The site on this antirestriction protein poses a problem of mixed chemistry: exposed leucine, isoleucine and tyrosine side chains lie among many carboxylates and a few arginines. A binder has to cover the nonpolar surface while leaving the neighboring charges either paired or in water.

The target sequence is MTDITSSDDIIDVRDITDRVEELREARDDWTECSGDDDKWADTHPDDAAELASLESLLDDIRGYGGDHQWEGDWYPITLIRDGYFTEYAQELVTDIGDMPREIPSYIEIDWEATAANIRTDYSDVEFDGATYWYR

The starting design, a helical minibinder of 67 residues, is SEEEERDKRAFAVKRARFLYLVGLRARVPLGGELWQRASAEIKAVFEQLDDLVERRLRHRMERARAQ

Predicted complex (target, then binder):
Amino acid sequence: MTDITSSDDIIDVRDITDRVEELREARDDWTECSGDDDKWADTHPDDAAELASLESLLDDIRGYGGDHQWEGDWYPITLIRDGYFTEYAQELVTDIGDMPREIPSYIEIDWEATAANIRTDYSDVEFDGATYWYR
Amino acid sequence: SEEEERDKRAFAVKRARFLYLVGLRARVPLGGELWQRASAEIKAVFEQLDDLVERRLRHRMERARAQ
Repeated sequence: MTDITSSDDIIDVRDITDRVEELREARDDWTECSGDDDKWADTHPDDAAELASLESLLDDIRGYGGDHQWEGDWYPITLIRDGYFTEYAQELVTDIGDMPREIPSYIEIDWEATAANIRTDYSDVEFDGATYWYR
Repeated sequence: SEEEERDKRAFAVKRARFLYLVGLRARVPLGGELWQRASAEIKAVFEQLDDLVERRLRHRMERARAQ
């Protein structure tokens, strides 16, 4: 199983909701077998911490207008890590403008400033020590 | 994939519309009615292009993770 961490440049929120469902099912199954639902976090501390972290992330990004519906709420599908956003923006602008053909070689583009302008339509969230952007 | 090929065709069509609108806006009075309408459509088409690029990057990341 691949962990969902800030080592990924792009996170698919559907993987997050799937993982939350998986962790909740494991907790519920454990509680049914043991009869003590207050103890799962004590006996499965890493899983409980992961569940809390992912649920907190989903709470932070939840909103109308997203493309992923889960448990009656809407979520964005894609989270883009801040350190990757400039590369993402450069790819987007280059594909739209056919930039290599239209710009003389002596012109240098400030891609950080360009990415910042594009990013004004995005919202940010903190996850696993990194900033992610979504819209 | 078939989805990726459909997305490539959609990108080409929307890119052509975007570039046309940018050129049109450059030829009309700044701030006028035509300028404002072109600006609104430019923004909308740019968001659609952005959506398609995000999908493309997701597909690349999915393929990389499958290796």

Every structure and every effect on binding described here is a computer prediction, not a measurement. Each candidate is compared with the working design, the best one so far, which at first is the starting design.

The first candidate combines Phe11Ala in binder helix 1 with Glu62Gln in helix 2, and is predicted to destabilize the complex greatly. In the working design, Phe11 rests against target Asp95, and Glu62 sits near the like charge of target Asp12. The candidate has no reliable pose, but losing the ring plausibly costs more than neutralizing the glutamate returns. Neither mutation is kept.

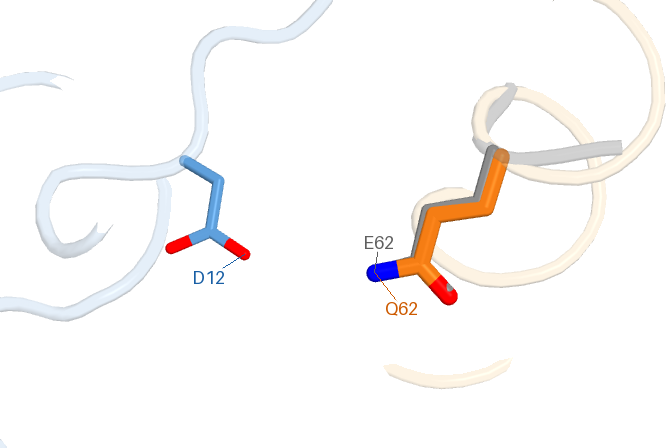
Glu62Gln near target Asp12, overlaid on the earlier pose, with the old side chain in gray, the new one in orange and the target in blue. Dashes in these pictures mark polar contacts in a single prediction; the description keeps to bonds found in a majority of the models.

Asp50Tyr, in helix 2, is predicted to destabilize the complex. The binder's aspartate hydrogen-bonds to target Tyr88 and Tyr122, touches Leu92 and forms a salt bridge with Arg135. The replacement cannot be placed confidently, though a bulky, neutral ring seems a poor substitute for a short carboxylate surrounded by donors. Asp50 stays.

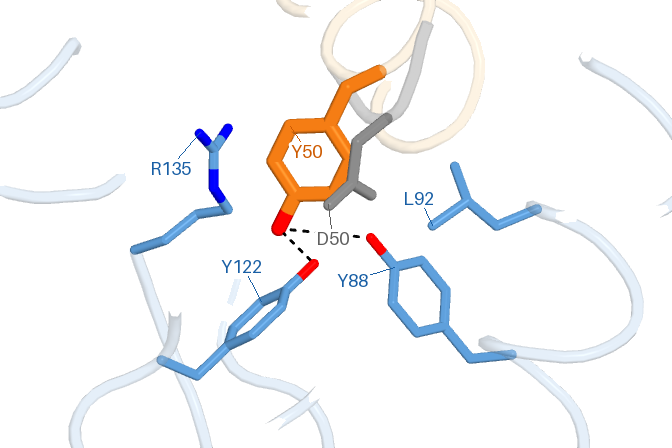
Asp50Tyr among target Tyr88, Leu92, Tyr122 and Arg135.

Glu54Gln, one turn along helix 2, is predicted to stabilize the complex greatly. The glutamate touches target Tyr88, hydrogen-bonds to Tyr122 and pairs with Arg135. Glutamine gives up the salt bridge, keeps the other contacts, and adds a hydrogen bond to target Tyr88 and packing against Thr78 and Ile80. An amide can both donate and accept hydrogen bonds, and the charge may be dispensable because binder Asp50 and Asp51 already pair with that arginine. This candidate becomes the working design.

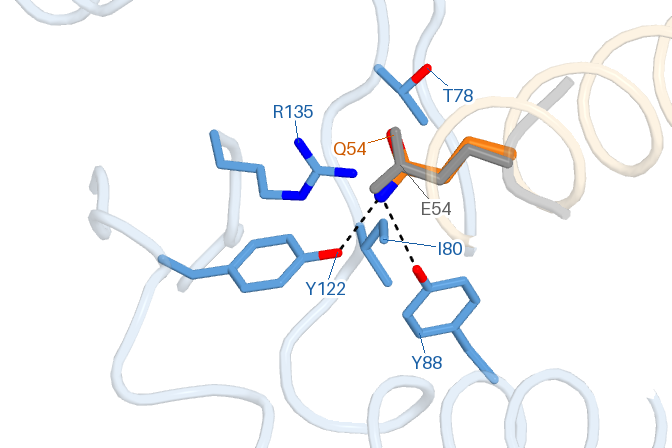
Glu54Gln with target Thr78, Ile80, Tyr88, Tyr122 and Arg135.

Pairing Arg15Phe in helix 1 with Lys43Glu in helix 2 gives a large predicted destabilization. Binder Arg15 lies against target Ile96 and hydrogen-bonds to the backbone of Asp95 and Ile96, while binder Lys43 pairs with target Asp121. No dependable pose emerges. Either mutation could be responsible, since phenylalanine cannot donate those bonds and glutamate would face another acid. Both are dropped.

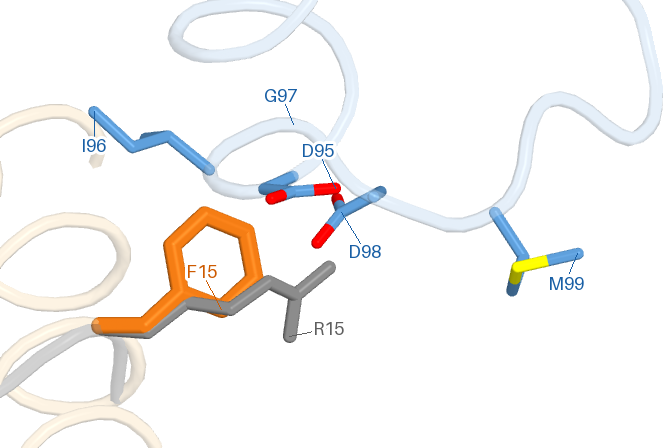
Arg15Phe overlaid on the earlier pose, beside target Asp95, Ile96, Gly97 and Asp98.

Leu19Arg in helix 1 and Gln54Leu in helix 2 are together predicted to destabilize the complex. Binder position 19 only grazes the target around Ile96 with either side chain. Leu54 preserves the packing against target Thr78, Ile80 and Tyr88 but loses the hydrogen bonds to the tyrosines, which suggests that filling this space is not enough. Binder Lys43 also loses its salt bridge, and a cost from Arg19 cannot be excluded. The working design stands.

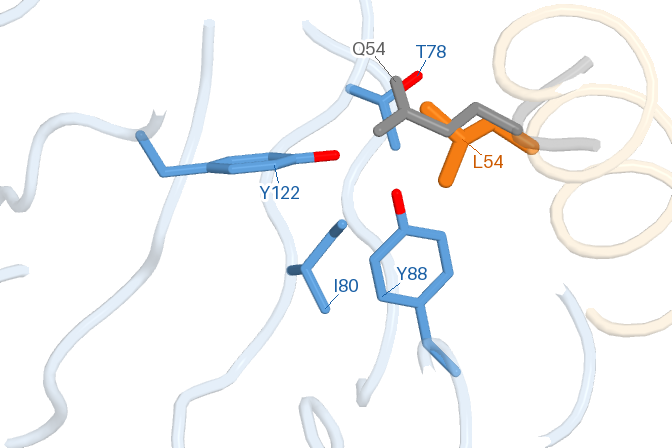
Gln54Leu with target Thr78, Ile80, Tyr88 and Tyr122.

The adjacent helix 2 mutations Arg56Lys and Leu57Ile are predicted to stabilize the complex. Lysine keeps the arginine's salt bridges to target Glu91 and Asp95. Where Leu57 touches only target Tyr88, isoleucine also reaches Ile10 and Glu91, so its branched shape may fit better, although neither mutation is tested alone. Both are carried forward, and in the new model binder Arg15 no longer bonds to the backbone of target Asp95.

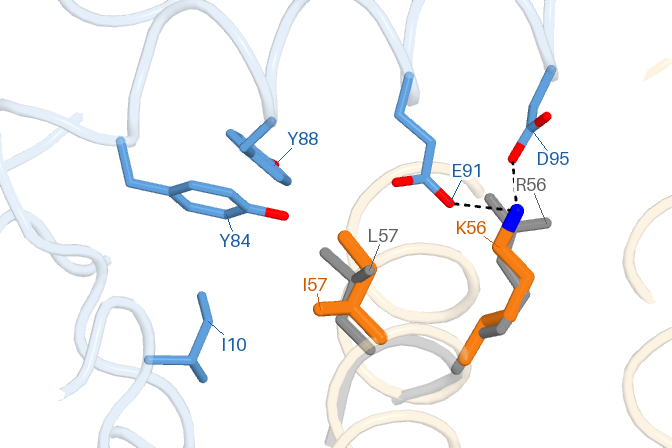
Arg56Lys and Leu57Ile with target Ile10, Tyr88, Glu91 and Asp95.

With Phe11Ile in helix 1 and Met61Asp in helix 2, the complex is predicted to be much less stable. The binder's phenylalanine covers target Asp95 and Ile96, whereas isoleucine hardly reaches Asp95. Met61 lies against target Ile10, and aspartate finds no lasting partner. The likely cost is lost nonpolar cover in both places, perhaps compounded by a new acid near an acidic surface. The candidate is set aside.

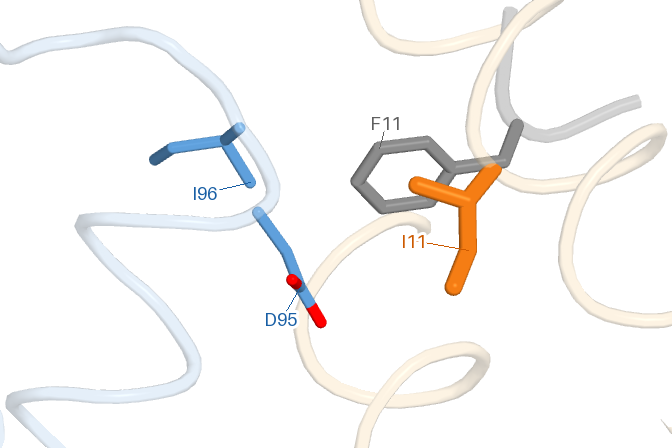
Phe11Ile beside target Asp95 and Ile96.

Arg15Ile, alone in helix 1, is predicted to destabilize the complex severely. The arginine's only steady contact in this working design is with target Ile96, and the candidate has no trustworthy pose, so contacts do not explain the size of the effect. A long, positive side chain may suit the exposed carbonyls and nearby acids where the target helix ends. Arg15 is retained.

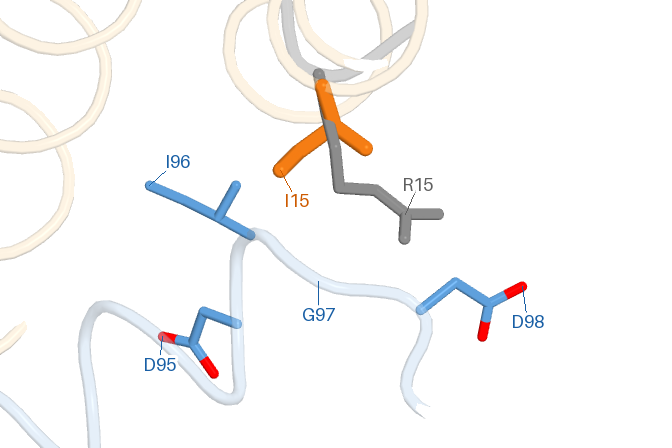
Arg15Ile overlaid on the earlier pose, with target Asp95, Ile96, Gly97 and Asp98.

For Arg15Trp with Glu47Arg, one in each helix, the prediction is a strongly destabilized complex. Binder Glu47 sits near target Asp121, touches Arg135 and bonds to it through the backbone. Arginine there could exchange repulsion from one for repulsion from the other, while tryptophan removes the positive charge beside target Ile96. The pose is uncertain, but losing Arg15 may be enough to account for the result. Neither mutation is adopted.

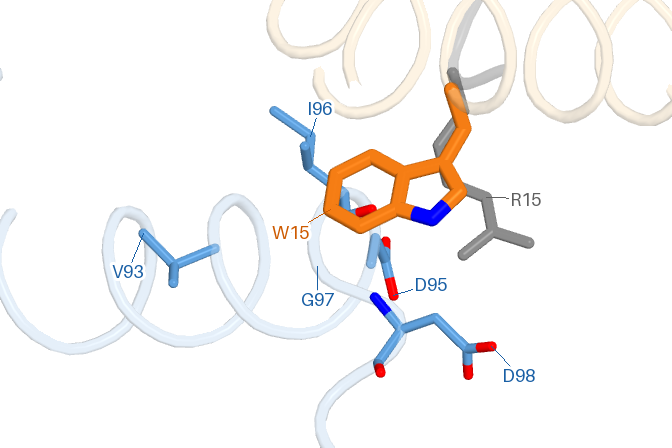
Arg15Trp overlaid on the earlier pose, near target Val93, Asp95, Ile96 and Asp98.

Phe11His in helix 1, combined with Val53Tyr in helix 2, is predicted to destabilize the complex greatly. Histidine offers a smaller, more polar ring to target Asp95 and Ile96, and tyrosine needs much more room than the valine that sits against target Leu92. Without a credible pose, poorer packing and crowding remain possibilities that cannot be separated. The working design is unchanged.

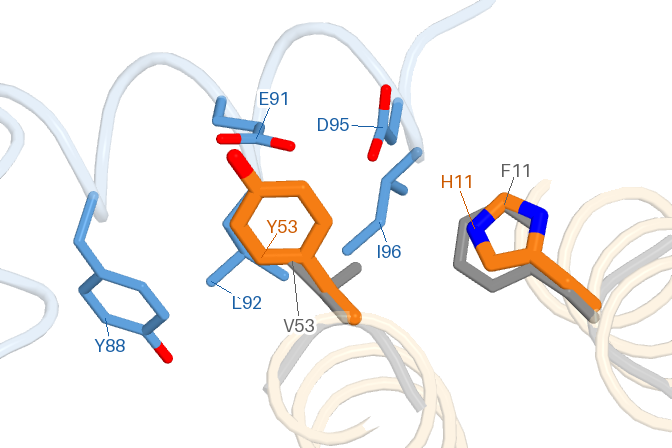
Phe11His and Val53Tyr overlaid on the earlier pose, with target Tyr88, Glu91, Leu92, Asp95 and Ile96.

A candidate carrying Phe46Leu and Glu47Gln, both in helix 2, is predicted to destabilize the complex. Phe46 covers target Leu92 and Ile96, but leucine leaves that patch and touches Arg135. Gln47 stays in contact with target Arg135 and removes the like charge near Asp121. Binder Phe11 and Asp50 also lose contact with target Ile96 and Leu92, respectively, so uncovering the patch probably outweighs any electrostatic relief. The pair is not kept.

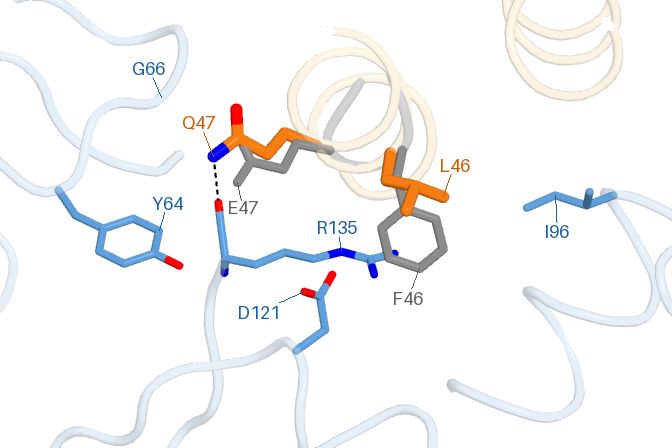
Phe46Leu and Glu47Gln near target Ile96, Asp121 and Arg135, with the old binder overlaid on the new pose.

Gln54Trp, in helix 2, brings a large predicted loss of stability. In the working design, the glutamine hydrogen-bonds to target Thr78, Tyr88 and Tyr122. The candidate cannot be positioned reliably, but an indole is probably too large for this space and cannot reproduce the amide's bonding. Gln54 remains.

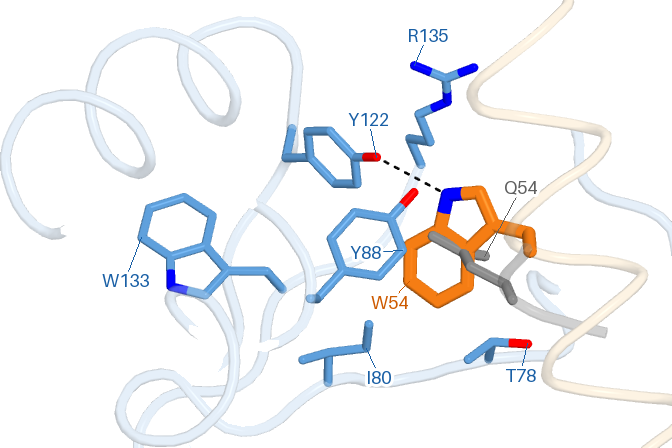
Gln54Trp among target Thr78, Ile80, Tyr88, Tyr122, Trp133 and Arg135.

Phe11Met, in helix 1, is predicted to destabilize the complex sharply. The ring's contacts with target Asp95 and Ile96 give way to an undetermined pose. Because this mutation comes alone, it suggests that a flexible hydrophobic chain cannot replace the broad, flat phenyl group, in agreement with the alanine, isoleucine and histidine candidates. Phe11 is kept.

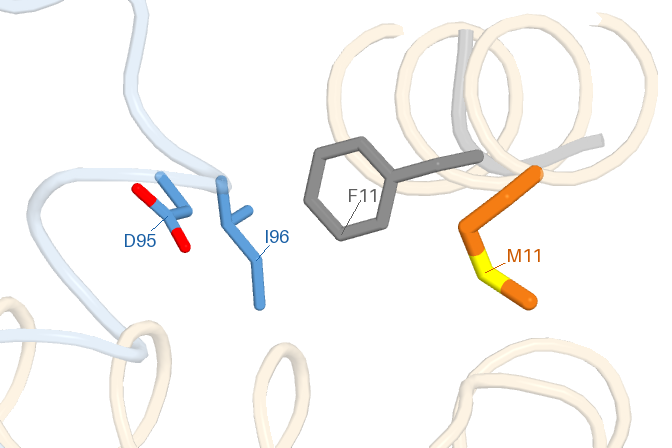
Phe11Met overlaid on the earlier pose, beside target Asp95 and Ile96.

Together, Phe18Tyr in helix 1 and Glu47Gly in helix 2 are predicted to stabilize the complex. Tyrosine keeps the ring against target Ile96 and adds contact and a hydrogen bond with Asp98. Glycine removes the acid near target Asp121 while preserving the backbone bond to Arg135. Elsewhere, binder Arg15 regains its bond to the target's Asp95 backbone and binder Leu19 meets target Gly97, although binder Lys43 loses its salt bridge. The new hydroxyl and the reduced repulsion may both contribute, and both mutations enter the working design.

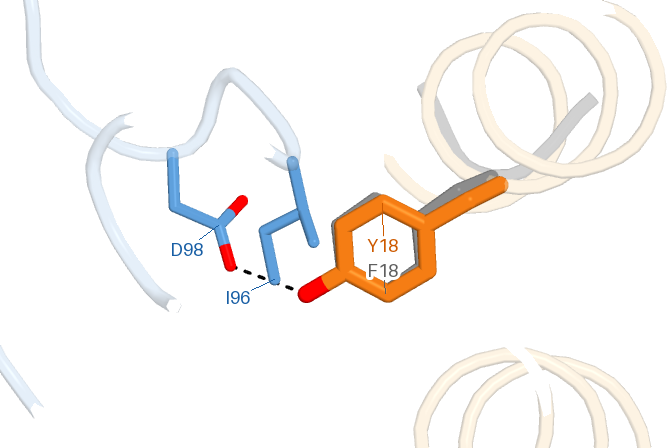
Phe18Tyr with target Ile96 and Asp98.

Val45Leu and Met61Arg, both in helix 2, leave predicted stability about the same. Binder position 45 has no lasting contact with the target in either form. Arg61 keeps the methionine's contact with target Ile10, bonds to its backbone and pairs with Asp8. These additions bring no evident benefit, perhaps because water competes for polar groups at the edge of the interface. The working design keeps Val45 and Met61.

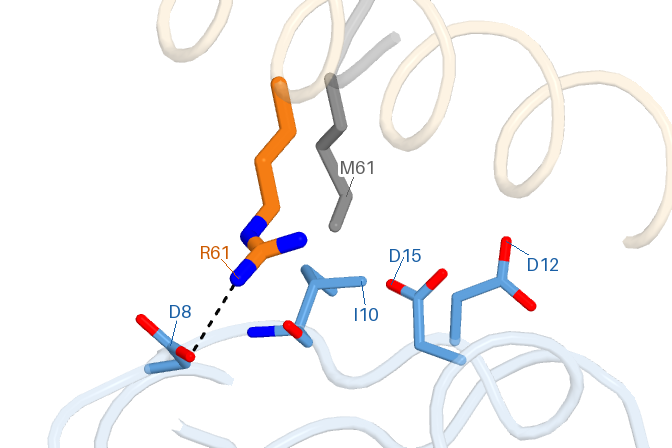
Met61Arg with target Asp8, Ile10, Asp12 and Asp15.

Introducing Gly47Asp and Val53Phe into helix 2 is predicted to destabilize the complex. Aspartate keeps the backbone bond to target Arg135 but returns a negative charge to the vicinity of Asp121. Phenylalanine extends the valine's contacts with target Tyr88 and Leu92 to Glu91 and Asp95. Renewed repulsion, or a large ring shielding carboxylates from water, could explain why broader contact does not help. Neither mutation goes forward.

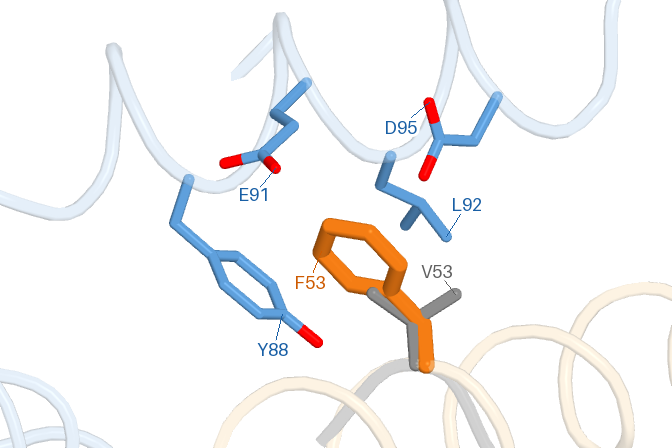
Val53Phe against target Tyr88, Glu91, Leu92 and Asp95.

Arg15Glu in helix 1 and Arg58Leu in helix 2 are predicted to destabilize the complex greatly. Binder Arg15 touches target Ile96 and donates a hydrogen bond to the Asp95 backbone, which glutamate cannot do. Binder Arg58 lies along target Asp12, Arg14 and Ile77 and pairs with Asp67. No convincing pose is found, but removing positive charges and adding an acid plausibly suits this acidic site poorly. Both arginines stay.

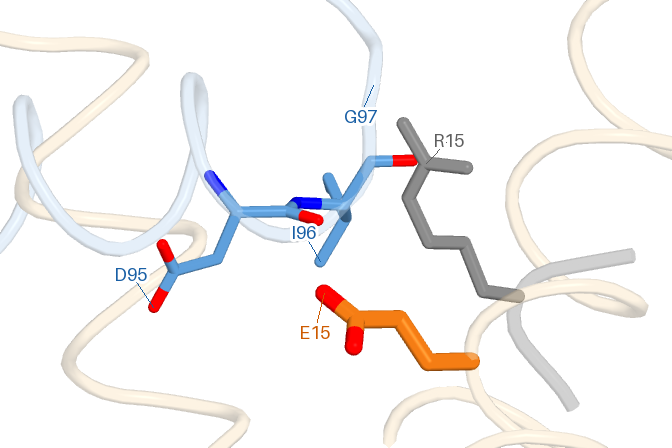
Arg15Glu overlaid on the earlier pose, with target Asp95, Ile96 and Gly97.

With Lys43His and Arg65Asn, far apart on helix 2, predicted stability is essentially unchanged. Lys43 now only brushes target Asp121, whereas histidine rests against it and forms a hydrogen bond. Asn65 loses the arginine's salt bridge to target Asp15 and finds no replacement. The gain and loss may cancel, or both may be small, and the candidate is not adopted.

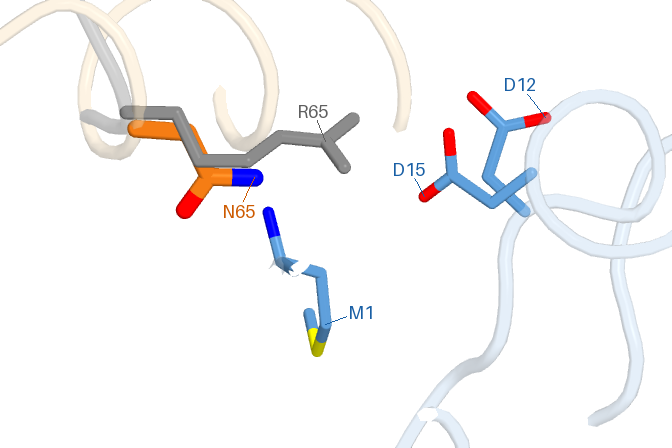
Arg65Asn near target Met1, Asp12 and Asp15.

The best design overall carries Phe18Tyr, Glu47Gly, Glu54Gln, Arg56Lys and Leu57Ile. It has a confidently modelled interface and is predicted to form a much more stable complex than the starting design.

Its sequence is SEEEERDKRAFAVKRARYLYLVGLRARVPLGGELWQRASAEIKAVFGQLDDLVQRKIRHRMERARAQ

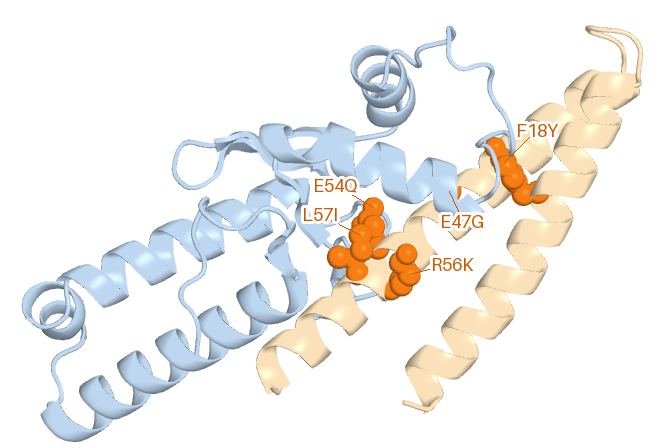
The whole final complex, with the target in pale blue, the binder in pale orange and the side chains that differ from the start as orange spheres.

The predictions favor a binder that covers target Leu92 and Ile96 with nonpolar groups and supplies well-fitted polar partners around them. On binder helix 1, that means phenylalanine at 11 and arginine at 15, each supported by a single mutation, and a tyrosine at 18 that reaches target Asp98. On helix 2, the clearest preferences are aspartate at 50, between the target's tyrosines and Arg135, and a neutral glutamine at 54, bonding to target Thr78 and Tyr122. Paired mutations, which are also the only evidence for Tyr18, point to phenylalanine at 46, glycine at 47, a compact valine at 53, isoleucine at 57, and lysine at 56 facing target Glu91 and Asp95.

Binder positions 43, 45 and 65 appear more tolerant, and 61 seems to accept methionine or arginine. The predictions argue against replacing Phe11 or Arg15, placing large rings at 50, 53 or 54, and adding acids opposite the target's carboxylates. Extra contacts alone do not ensure a gain in predicted stability, and at position 54 a well-placed amide is favored over a salt bridge.